# Mutating a nanobody against a bdelloid NHL repeat protein

The target is an NHL repeat-containing protein from Bdelloidea, and the sequence used may be just one domain of it. The binding site combines several strands with neighbouring loops, offering a hydrophobic patch, exposed backbone and a mix of charges.

Target sequence: MDDQRFRYVSDTEKHEVRRYRFGEKNGTVVAGGNGKGNRLNQLNFPVYVYVDQDQSVYVSDTNNQRVMKWVKGAKQGIVVAGGQGEGNNLTQLSYPQGVFVDQSSTVYVADGRNHRVMRWCKEVTQGDVIVGGNGVGAEPMQLNCPRSLSFDRYGIIYVVDYQNHRVQRFSIEVTN

Starting binder, a 112-residue nanobody (VHH): EVQLVESGGGLVQAGGSLRLSCVASGITLAGRLLAWYRQPPGNERDWVATILHSQKAYADSVKGRFTVSRDNAKNTLYLQMNSLEPEDTATYYCWDNRDSIWGQGTLVTVSS

Co-folded model of the target and the binder:
Amino acid sequence: MDDQRFRYVSDTEKHEVRRYRFGEKNGTVVAGGNGKGNRLNQLNFPVYVYVDQDQSVYVSDTNNQRVMKWVKGAKQGIVVAGGQGEGNNLTQLSYPQGVFVDQSSTVYVADGRNHRVMRWCKEVTQGDVIVGGNGVGAEPMQLNCPRSLSFDRYGIIYVVDYQNHRVQRFSIEVTN
Amino acid sequence: EVQLVESGGGLVQAGGSLRLSCVASGITLAGRLLAWYRQPPGNERDWVATILHSQKAYADSVKGRFTVSRDNAKNTLYLQMNSLEPEDTATYYCWDNRDSIWGQGTLVTVSS
Repeated sequence: MDDQRFRYVSDTEKHEVRRYRFGEKNGTVVAGGNGKGNRLNQLNFPVYVYVDQDQSVYVSDTNNQRVMKWVKGAKQGIVVAGGQGEGNNLTQLSYPQGVFVDQSSTVYVADGRNHRVMRWCKEVTQGDVIVGGNGVGAEPMQLNCPRSLSFDRYGIIYVVDYQNHRVQRFSIEVTN
Repeated sequence: EVQLVESGGGLVQAGGSLRLSCVASGITLAGRLLAWYRQPPGNERDWVATILHSQKAYADSVKGRFTVSRDNAKNTLYLQMNSLEPEDTATYYCWDNRDSIWGQGTLVTVSS
């Protein structure tokens, strides 16, 4: 990172995401910051953040059962995953946790209380289950409270399978 | 060649209206996250509006006056600007999030 490096911090209690330059004390609100709620300019208990190359901010808006995206400079977000109430169908999430976005803008979400990882290909309205969703447990096709996600340079997704105390890896095709 | 081309800018009196168009070639806009930005003279580019499917988001300064829309059959993004104010004077750009493509811009000048 050079002088343009930023640190992004989610504040679950203030329902906002702040961006800090190196040495900056107060930071700038880049998502939420308009009180707790489910309006497009609000968040409710935002837990995880991912920032893409265009400085768009993706937020796991956990208590609103959605993942939000703020394009650079925006004062309102757009729902990019979930947002159809809490549940386990393919348009829903249940307390989403970790979020990762690949170079094709595909959104990967650890769908915590549904014990699965969901994928929303770019700009679709419905996700698909790529791991888990076969009951809570420790079998190879099961997860228990997945938390964080990461993506390596070879296109492999790593899932922190939190309550099973393991990291699982998966090969998935990059969607376009 | 992939291009976004804005049009519809010009000189308009305060209180007037303009409709900006952004026509795409080489890509299909349907389903894409799209945005309008504007750059006032001597300033940085500011976000104006975002559209994804039926979801729309607006900067506070334009809310209630501007409407973003799209016509997928014409492969065109629109910005309807009503009740224009001198502060709306800027070069307006459309942006495609999927490929991070910018148009060339269209100048809007609002006179008092």

Numbering runs sequentially along each chain, not by an antibody scheme. Every structure and outcome here came from computational prediction, with no assay behind it.

On the target, the strands contributed Asp52, Ser56, Lys69 and Ile78 to Val80, while the loops supplied Leu40, Asp54, Val71 to Gly77 and Lys122 to Thr125. Each variant was built on the running best and replaced it only if predicted to bind better; otherwise its mutations were dropped. Mutations came in pairs, which limits what can be pinned on either one.

## Variant 1: Y58S/S100N

Binder Tyr58 in CDR2 hydrogen-bonded through its backbone to target Gln76, and Ser100 in CDR3 hydrogen-bonded to target Asp54. Given Y58S/S100N, the binder was predicted to bind far worse. No reliable pose emerged, so there were no new contacts to inspect. Asparagine may have been too long to reproduce the serine's bond, but that is a guess.

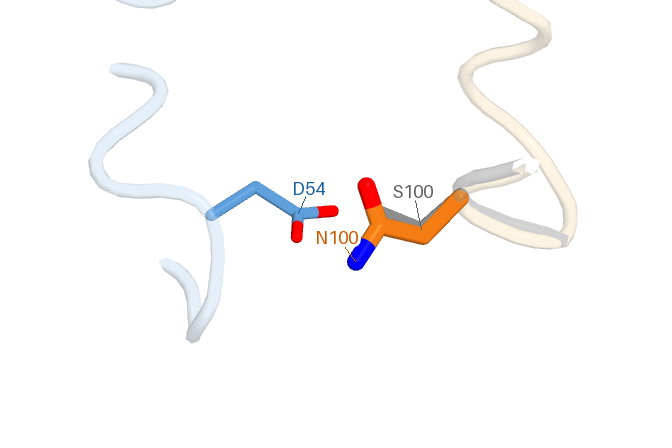
S100N near target Asp54, laid onto the earlier pose, with the old side chain gray, the new one orange and target residues blue. In every panel, a dashed line is a polar contact in that particular model; the text goes by what most predictions agree on, which may be fewer bonds.

## Variant 2: G31K/L52Y

Binder Gly31 in CDR1 only grazed target Glu123, while Leu52 in CDR2 rested against target Ile78. After G31K/L52Y, the binder was expected to bind tighter, and this became the running best.

Tyr52 kept Ile78 and also reached Glu123, which binder His53 now contacted too. The larger ring plausibly bridged the hydrophobic strand and the nearby loop. Lys31 still only grazed Glu123, though its positive charge may have helped.

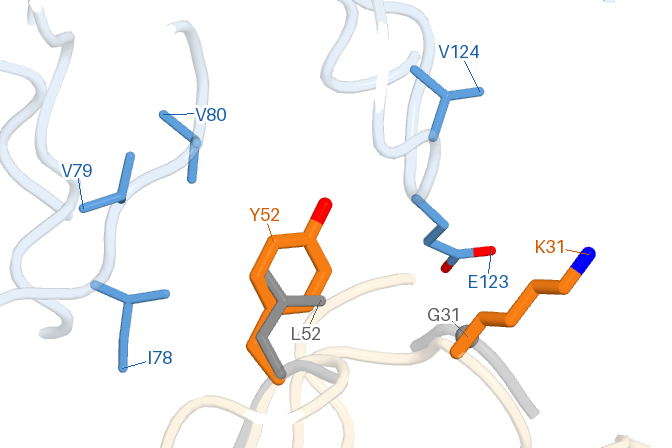
L52Y and G31K with target Ile78, Val79, Val80, Glu123 and Val124.

## Variant 3: K31M/L33D

In CDR1, binder Lys31 lay at the edge of target Glu123, and Leu33 sat against target Lys69 and Val71. Predicted affinity following K31M/L33D fell sharply relative to the running best. The complex could not be modelled with confidence. Although aspartate might seem a good partner for Lys69, burying a charge beside Val71 was probably costly, and losing Lys31 may have added to that.

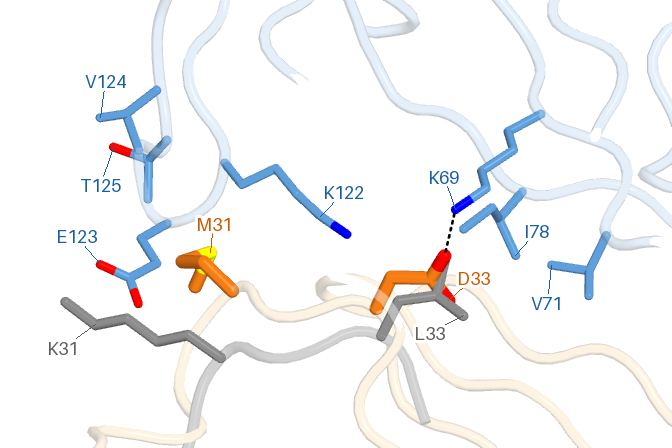
L33D and K31M with target residues including Lys69, Val71, Ile78 and Glu123.

## Variant 4: Y58M/R98S

Binder Tyr58 made its backbone bond to target Gln76. Arg98 in CDR3 formed a salt bridge with target Glu123 but also pressed against the positively charged target Lys122. With Y58M/R98S, the modelled hold on the target tightened, and both mutations were carried forward.

Met58 preserved the backbone bond, and Ser98 hydrogen-bonded to Glu123. A small neutral side chain could engage the glutamate without repelling the adjacent lysine, which may have been worth more than the salt bridge.

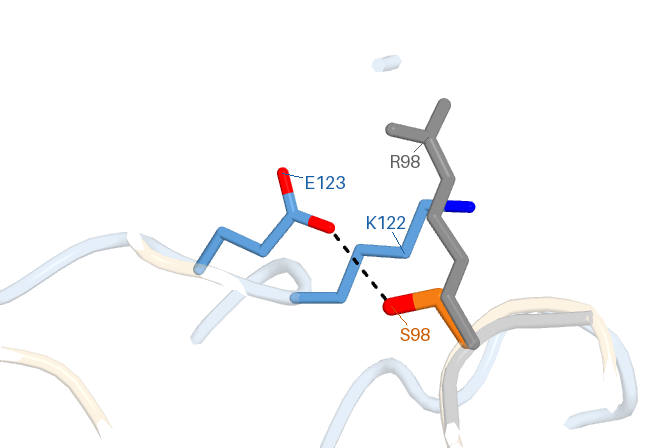
R98S with target Lys122 and Glu123.

## Variant 5: L33V/H53S

Binder Leu33 lay against target Lys69 and Val71. His53 in CDR2 by now hydrogen-bonded to the backbone of target Glu123 and contacted both that residue and Thr125. Benchmarked against the running best, L33V/H53S ranked lower for predicted binding.

Val33 touched target Ile78 instead, and Ser53 found no stable partner. Binder Tyr52 and Ser98 lost Glu123, while Arg32 came close to the like-charged target Lys122. New contacts from binder Lys31 to Glu123 and from Asn97 to target Ser56 did not compensate. The shorter side chains probably let the interface shift.

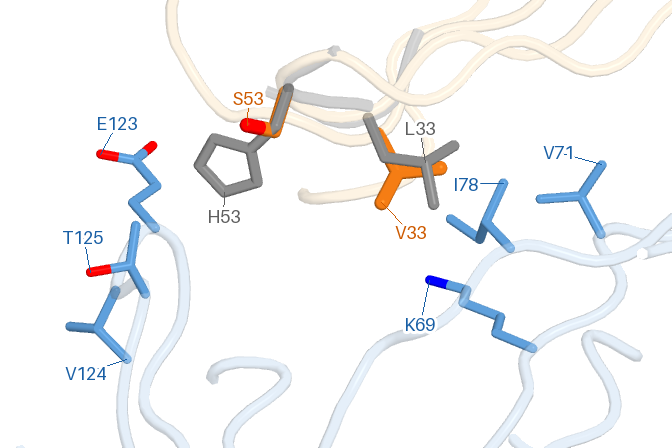
L33V and H53S with target residues including Lys69, Val71, Ile78, Glu123 and Thr125.

## Variant 6: R32P/K56N

Binder Arg32 in CDR1 brushed target Glu123, and Lys56 in CDR2 brushed target Leu40 and Gln76. Once given R32P/K56N, the binder was predicted to bind much more weakly, and it had no dependable pose. Such marginal contacts do not explain that. Proline may have distorted CDR1, and the pair also removed positive charge.

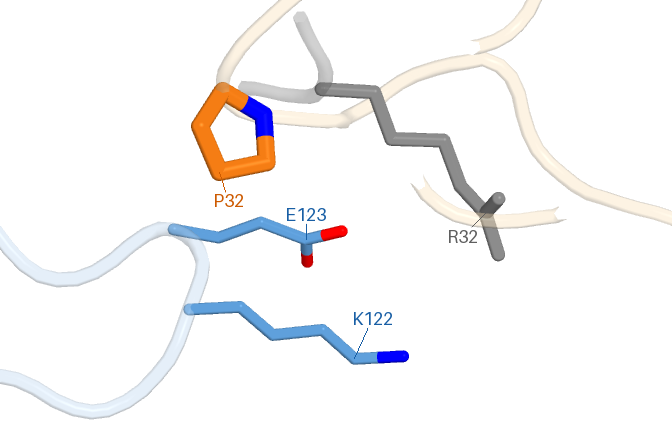
R32P laid onto the earlier pose, with target Lys122 and Glu123.

## Variant 7: M58Y/N97D

Binder Met58 held the backbone bond to target Gln76, and Asn97 in CDR3 hydrogen-bonded to target Lys69. After M58Y/N97D, the computed binding was tighter, making this the running best.

The restored Tyr58 made the same backbone bond. Asp97 formed a salt bridge with Lys69, with almost no change in side-chain size. That attraction apparently outweighed sitting near the target's acidic Asp52 and Asp54, though the returning tyrosine may also have contributed.

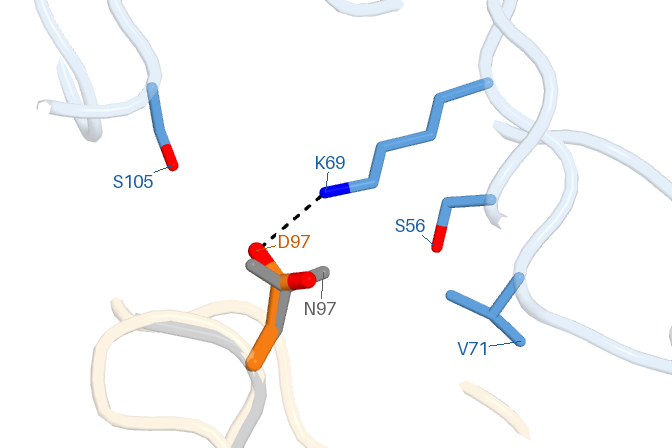
N97D with target Ser56, Lys69, Val71 and Ser105.

## Variant 8: A30F/R32V

Binder Ala30 and Arg32, both in CDR1, had only glancing contact with target Glu123. Following A30F/R32V, predicted affinity decreased against the running best.

Phe30 made no lasting contact, and Val32 settled against target Lys122. Binder Tyr52 lost Glu123, and His53 lost its bond to that residue's backbone. This suggests CDR1 influenced how CDR2 met the target loop.

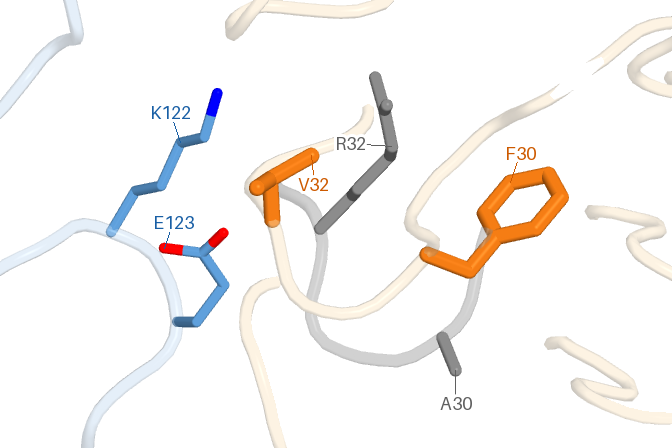
R32V and A30F with target Lys122 and Glu123.

## Variant 9: Y52L/Y58P

Binder Tyr52 now contacted target Ile78, Val80 and Glu123 and hydrogen-bonded to the Glu123 backbone. Tyr58 had its backbone bond to target Gln76. With Y52L/Y58P, the predicted hold loosened.

Leu52 reached only Ile78. Pro58 kept the Gln76 bond, presumably through its carbonyl, since proline has no backbone NH. Losing the reach and hydroxyl of Tyr52 was the more visible cost, although strain from proline could not be excluded.

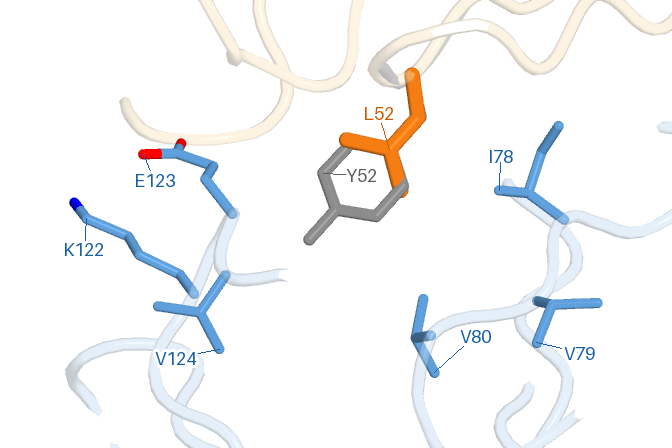
Y52L with target residues including Ile78, Val80 and Glu123.

## Variant 10: Y52L/D97E

Binder Tyr52 spanned target Ile78, Val80 and Glu123, while Asp97 paired with target Lys69. Set against the running best, Y52L/D97E ranked far lower for predicted binding.

Leu52 again kept only Ile78. Glu97 looked well connected, with salt bridges to target Lys69 and Lys122 and a hydrogen bond to Ser105, though it remained near target Asp52. However, binder His53 and Ser98 lost their hydrogen bonds to Glu123. The longer acid may have gained its partners at the expense of the surrounding fit.

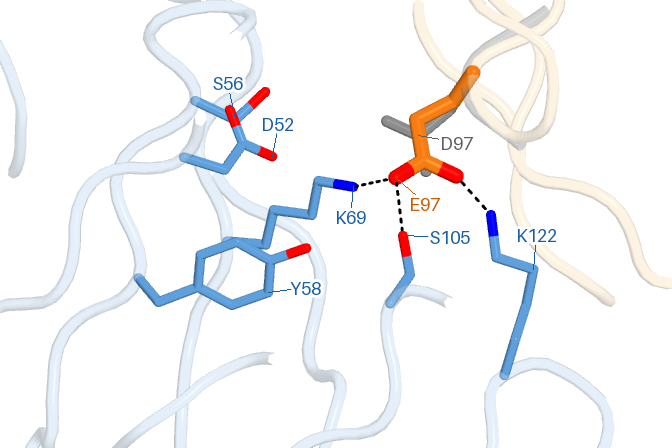
D97E with target Asp52, Ser56, Tyr58, Lys69, Ser105 and Lys122.

## Variant 11: R32Y/Y58R

Binder Arg32 skimmed target Glu123, and Tyr58 bonded through its backbone to target Gln76. Given R32Y/Y58R, the binder was expected to bind far worse.

Arg58 retained the backbone bond, and Tyr32 leaned on target Lys122. Binder His53 switched its hydrogen bond from the Glu123 backbone to that of Lys122, and Tyr52 lost Glu123. As with Val32, a residue here settling on Lys122 seemed to go with a poorer fit for CDR2.

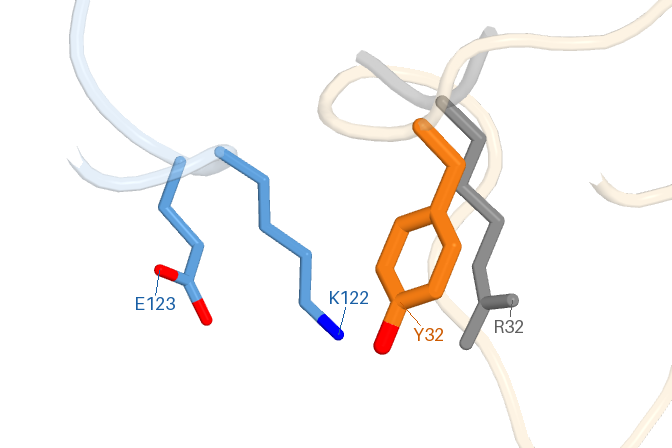
R32Y with target Lys122 and Glu123.

## Variant 12: K31G/D97N

Binder Lys31 had marginal contact with target Glu123, and Asp97 made the salt bridge to target Lys69. After K31G/D97N, which restored the starting residues, the binder was predicted to bind far more loosely.

Gly31 remained marginal, and Asn97 made only a neutral hydrogen bond to Lys69. That supported a role for the salt bridge, though longer-range attraction between Lys31 and Glu123 may have been lost too.

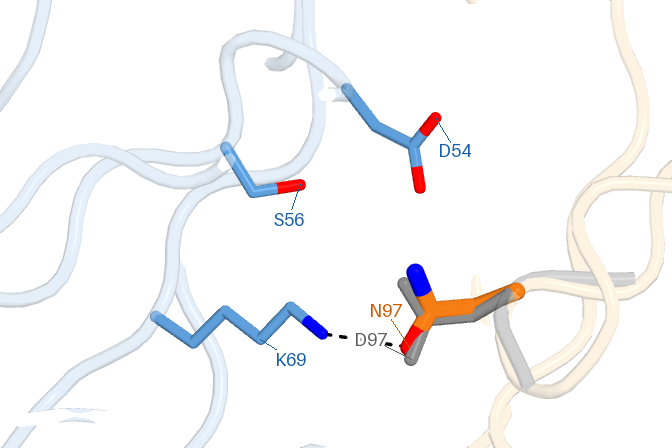
D97N with target Asp54, Ser56 and Lys69.

## Variant 13: A57P/D97F

Binder Ala57 in CDR2 rested on target Gln76, and Asp97 was paired with target Lys69. Computed affinity following A57P/D97F dropped steeply, and no convincing pose was found. Phenylalanine put a bulky nonpolar ring among charged residues, while proline could have disturbed the backbone next to binder Tyr58. Either might have been enough.

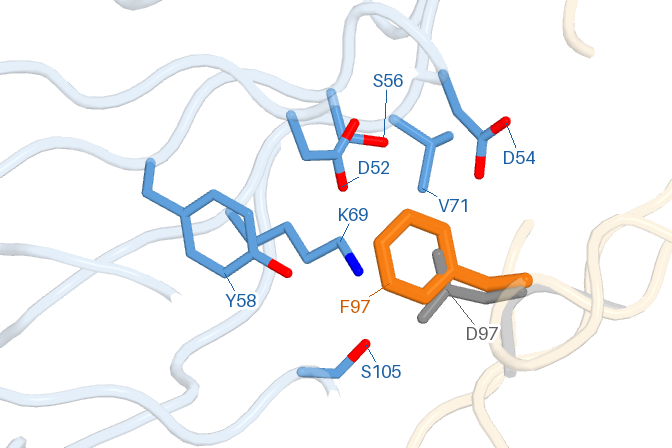
D97F laid onto the earlier pose, with target residues including Asp52, Asp54, Ser56 and Lys69.

## Variant 14: L33V/Y52H

Binder Leu33 contacted target Lys69, Val71 and Ile78, and Tyr52 linked target Ile78 and Val80 to Glu123. With L33V/Y52H, the modelled hold weakened greatly.

Both new residues touched only Ile78, and binder His53 and Ser98 lost Glu123. Valine again seemed too short for Lys69 and Val71, and histidine, though aromatic, apparently lacked tyrosine's reach.

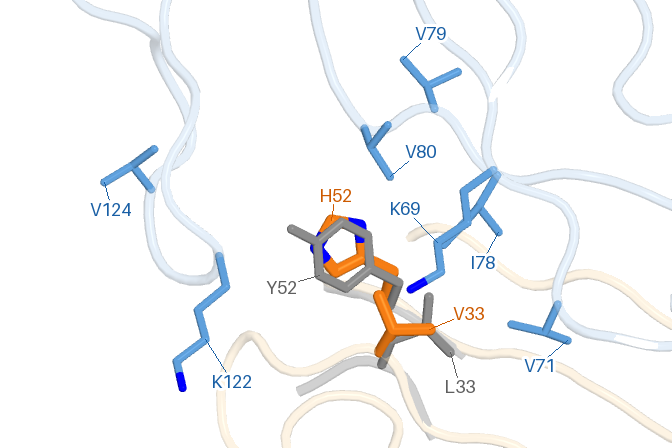
Y52H and L33V with target residues including Lys69, Val71, Ile78 and Val80.

## Variant 15: R32Y/Y52N

Binder Arg32 lay at the fringe of target Glu123, while Tyr52 covered target Ile78 and Val80 and bonded to the Glu123 backbone. Compared with the running best, R32Y/Y52N ranked much lower for predicted binding, with no trustworthy pose. Small, polar asparagine was probably a poor cover for the hydrophobic patch, and Tyr32 had already appeared in a poorly ranked variant.

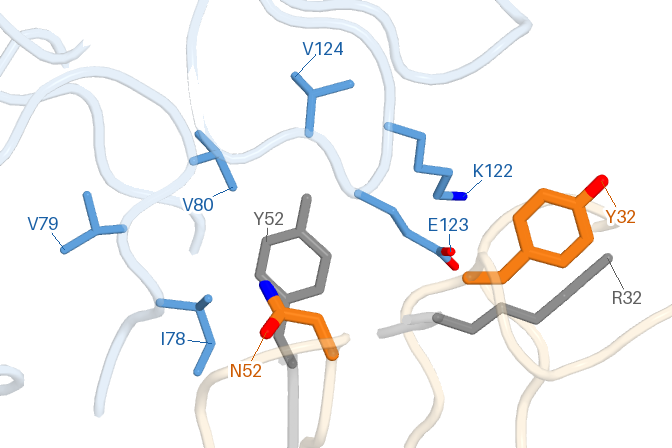
Y52N and R32Y with target residues including Ile78, Val80, Lys122 and Glu123.

## Variant 16: Y58V/D97L

Binder Tyr58 made the backbone bond to target Gln76, and Asp97 the salt bridge to target Lys69. On receiving Y58V/D97L, the binder was predicted to bind far worse, and its placement was uncertain. Leucine resembles aspartate in shape but cannot pair with lysine, a likely cost. Valine's share was unknown.

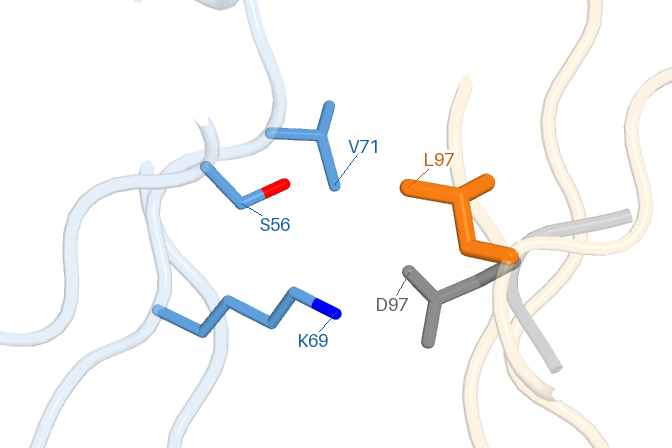
D97L with target Ser56, Lys69 and Val71.

## The overall best design

Variant 7 was the overall best, carrying G31K/L52Y/N97D/R98S relative to the start. It ranked far higher than the start for predicted binding, and its interface was modelled with confidence.

Final sequence: EVQLVESGGGLVQAGGSLRLSCVASGITLAKRLLAWYRQPPGNERDWVATIYHSQKAYADSVKGRFTVSRDNAKNTLYLQMNSLEPEDTATYYCWDDSDSIWGQGTLVTVSS

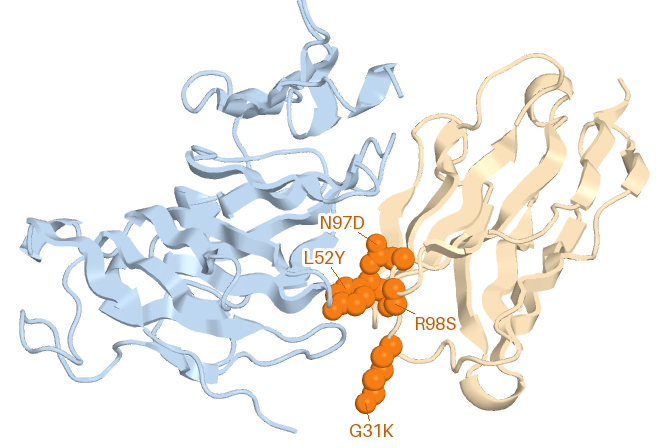
The whole final complex, with the target pale blue, the binder pale orange and side chains that differ from the start as orange spheres.

## What this target wants from a binder

The predictions favored tyrosine at binder position 52, long enough to cover target Ile78 and Val80 and bond to the Glu123 backbone, with His53 beside it on Glu123 and Thr125. They favored a short acid at 97 for target Lys69, a small neutral hydrogen-bonding residue at 98 for Glu123, and leucine at 33 against Lys69, Val71 and Ile78. Lys31 and Arg32 seemed worth keeping despite their slight contacts. Position 58 bonded through its backbone, and the favored designs had tyrosine or methionine there.

The rest of the interface came from the starting design. Binder framework residues Tyr37 and Trp47 engaged the target loop from Lys72 to Lys75, Gln55 met Ile78 and Val79, Ala57 met Gln76, Trp95 lay on Asp54 and Val71, and Ser100 bonded to Asp54.

With the caveat that no mutation was tried alone, the predictions argued against smaller residues at binder positions 33, 52 and 53, a charge at 33, neutral or longer residues at 97, and prolines in CDR1 or CDR2. New contacts with target Lys122 were no bargain when they came with the loss of hydrogen bonds to Glu123.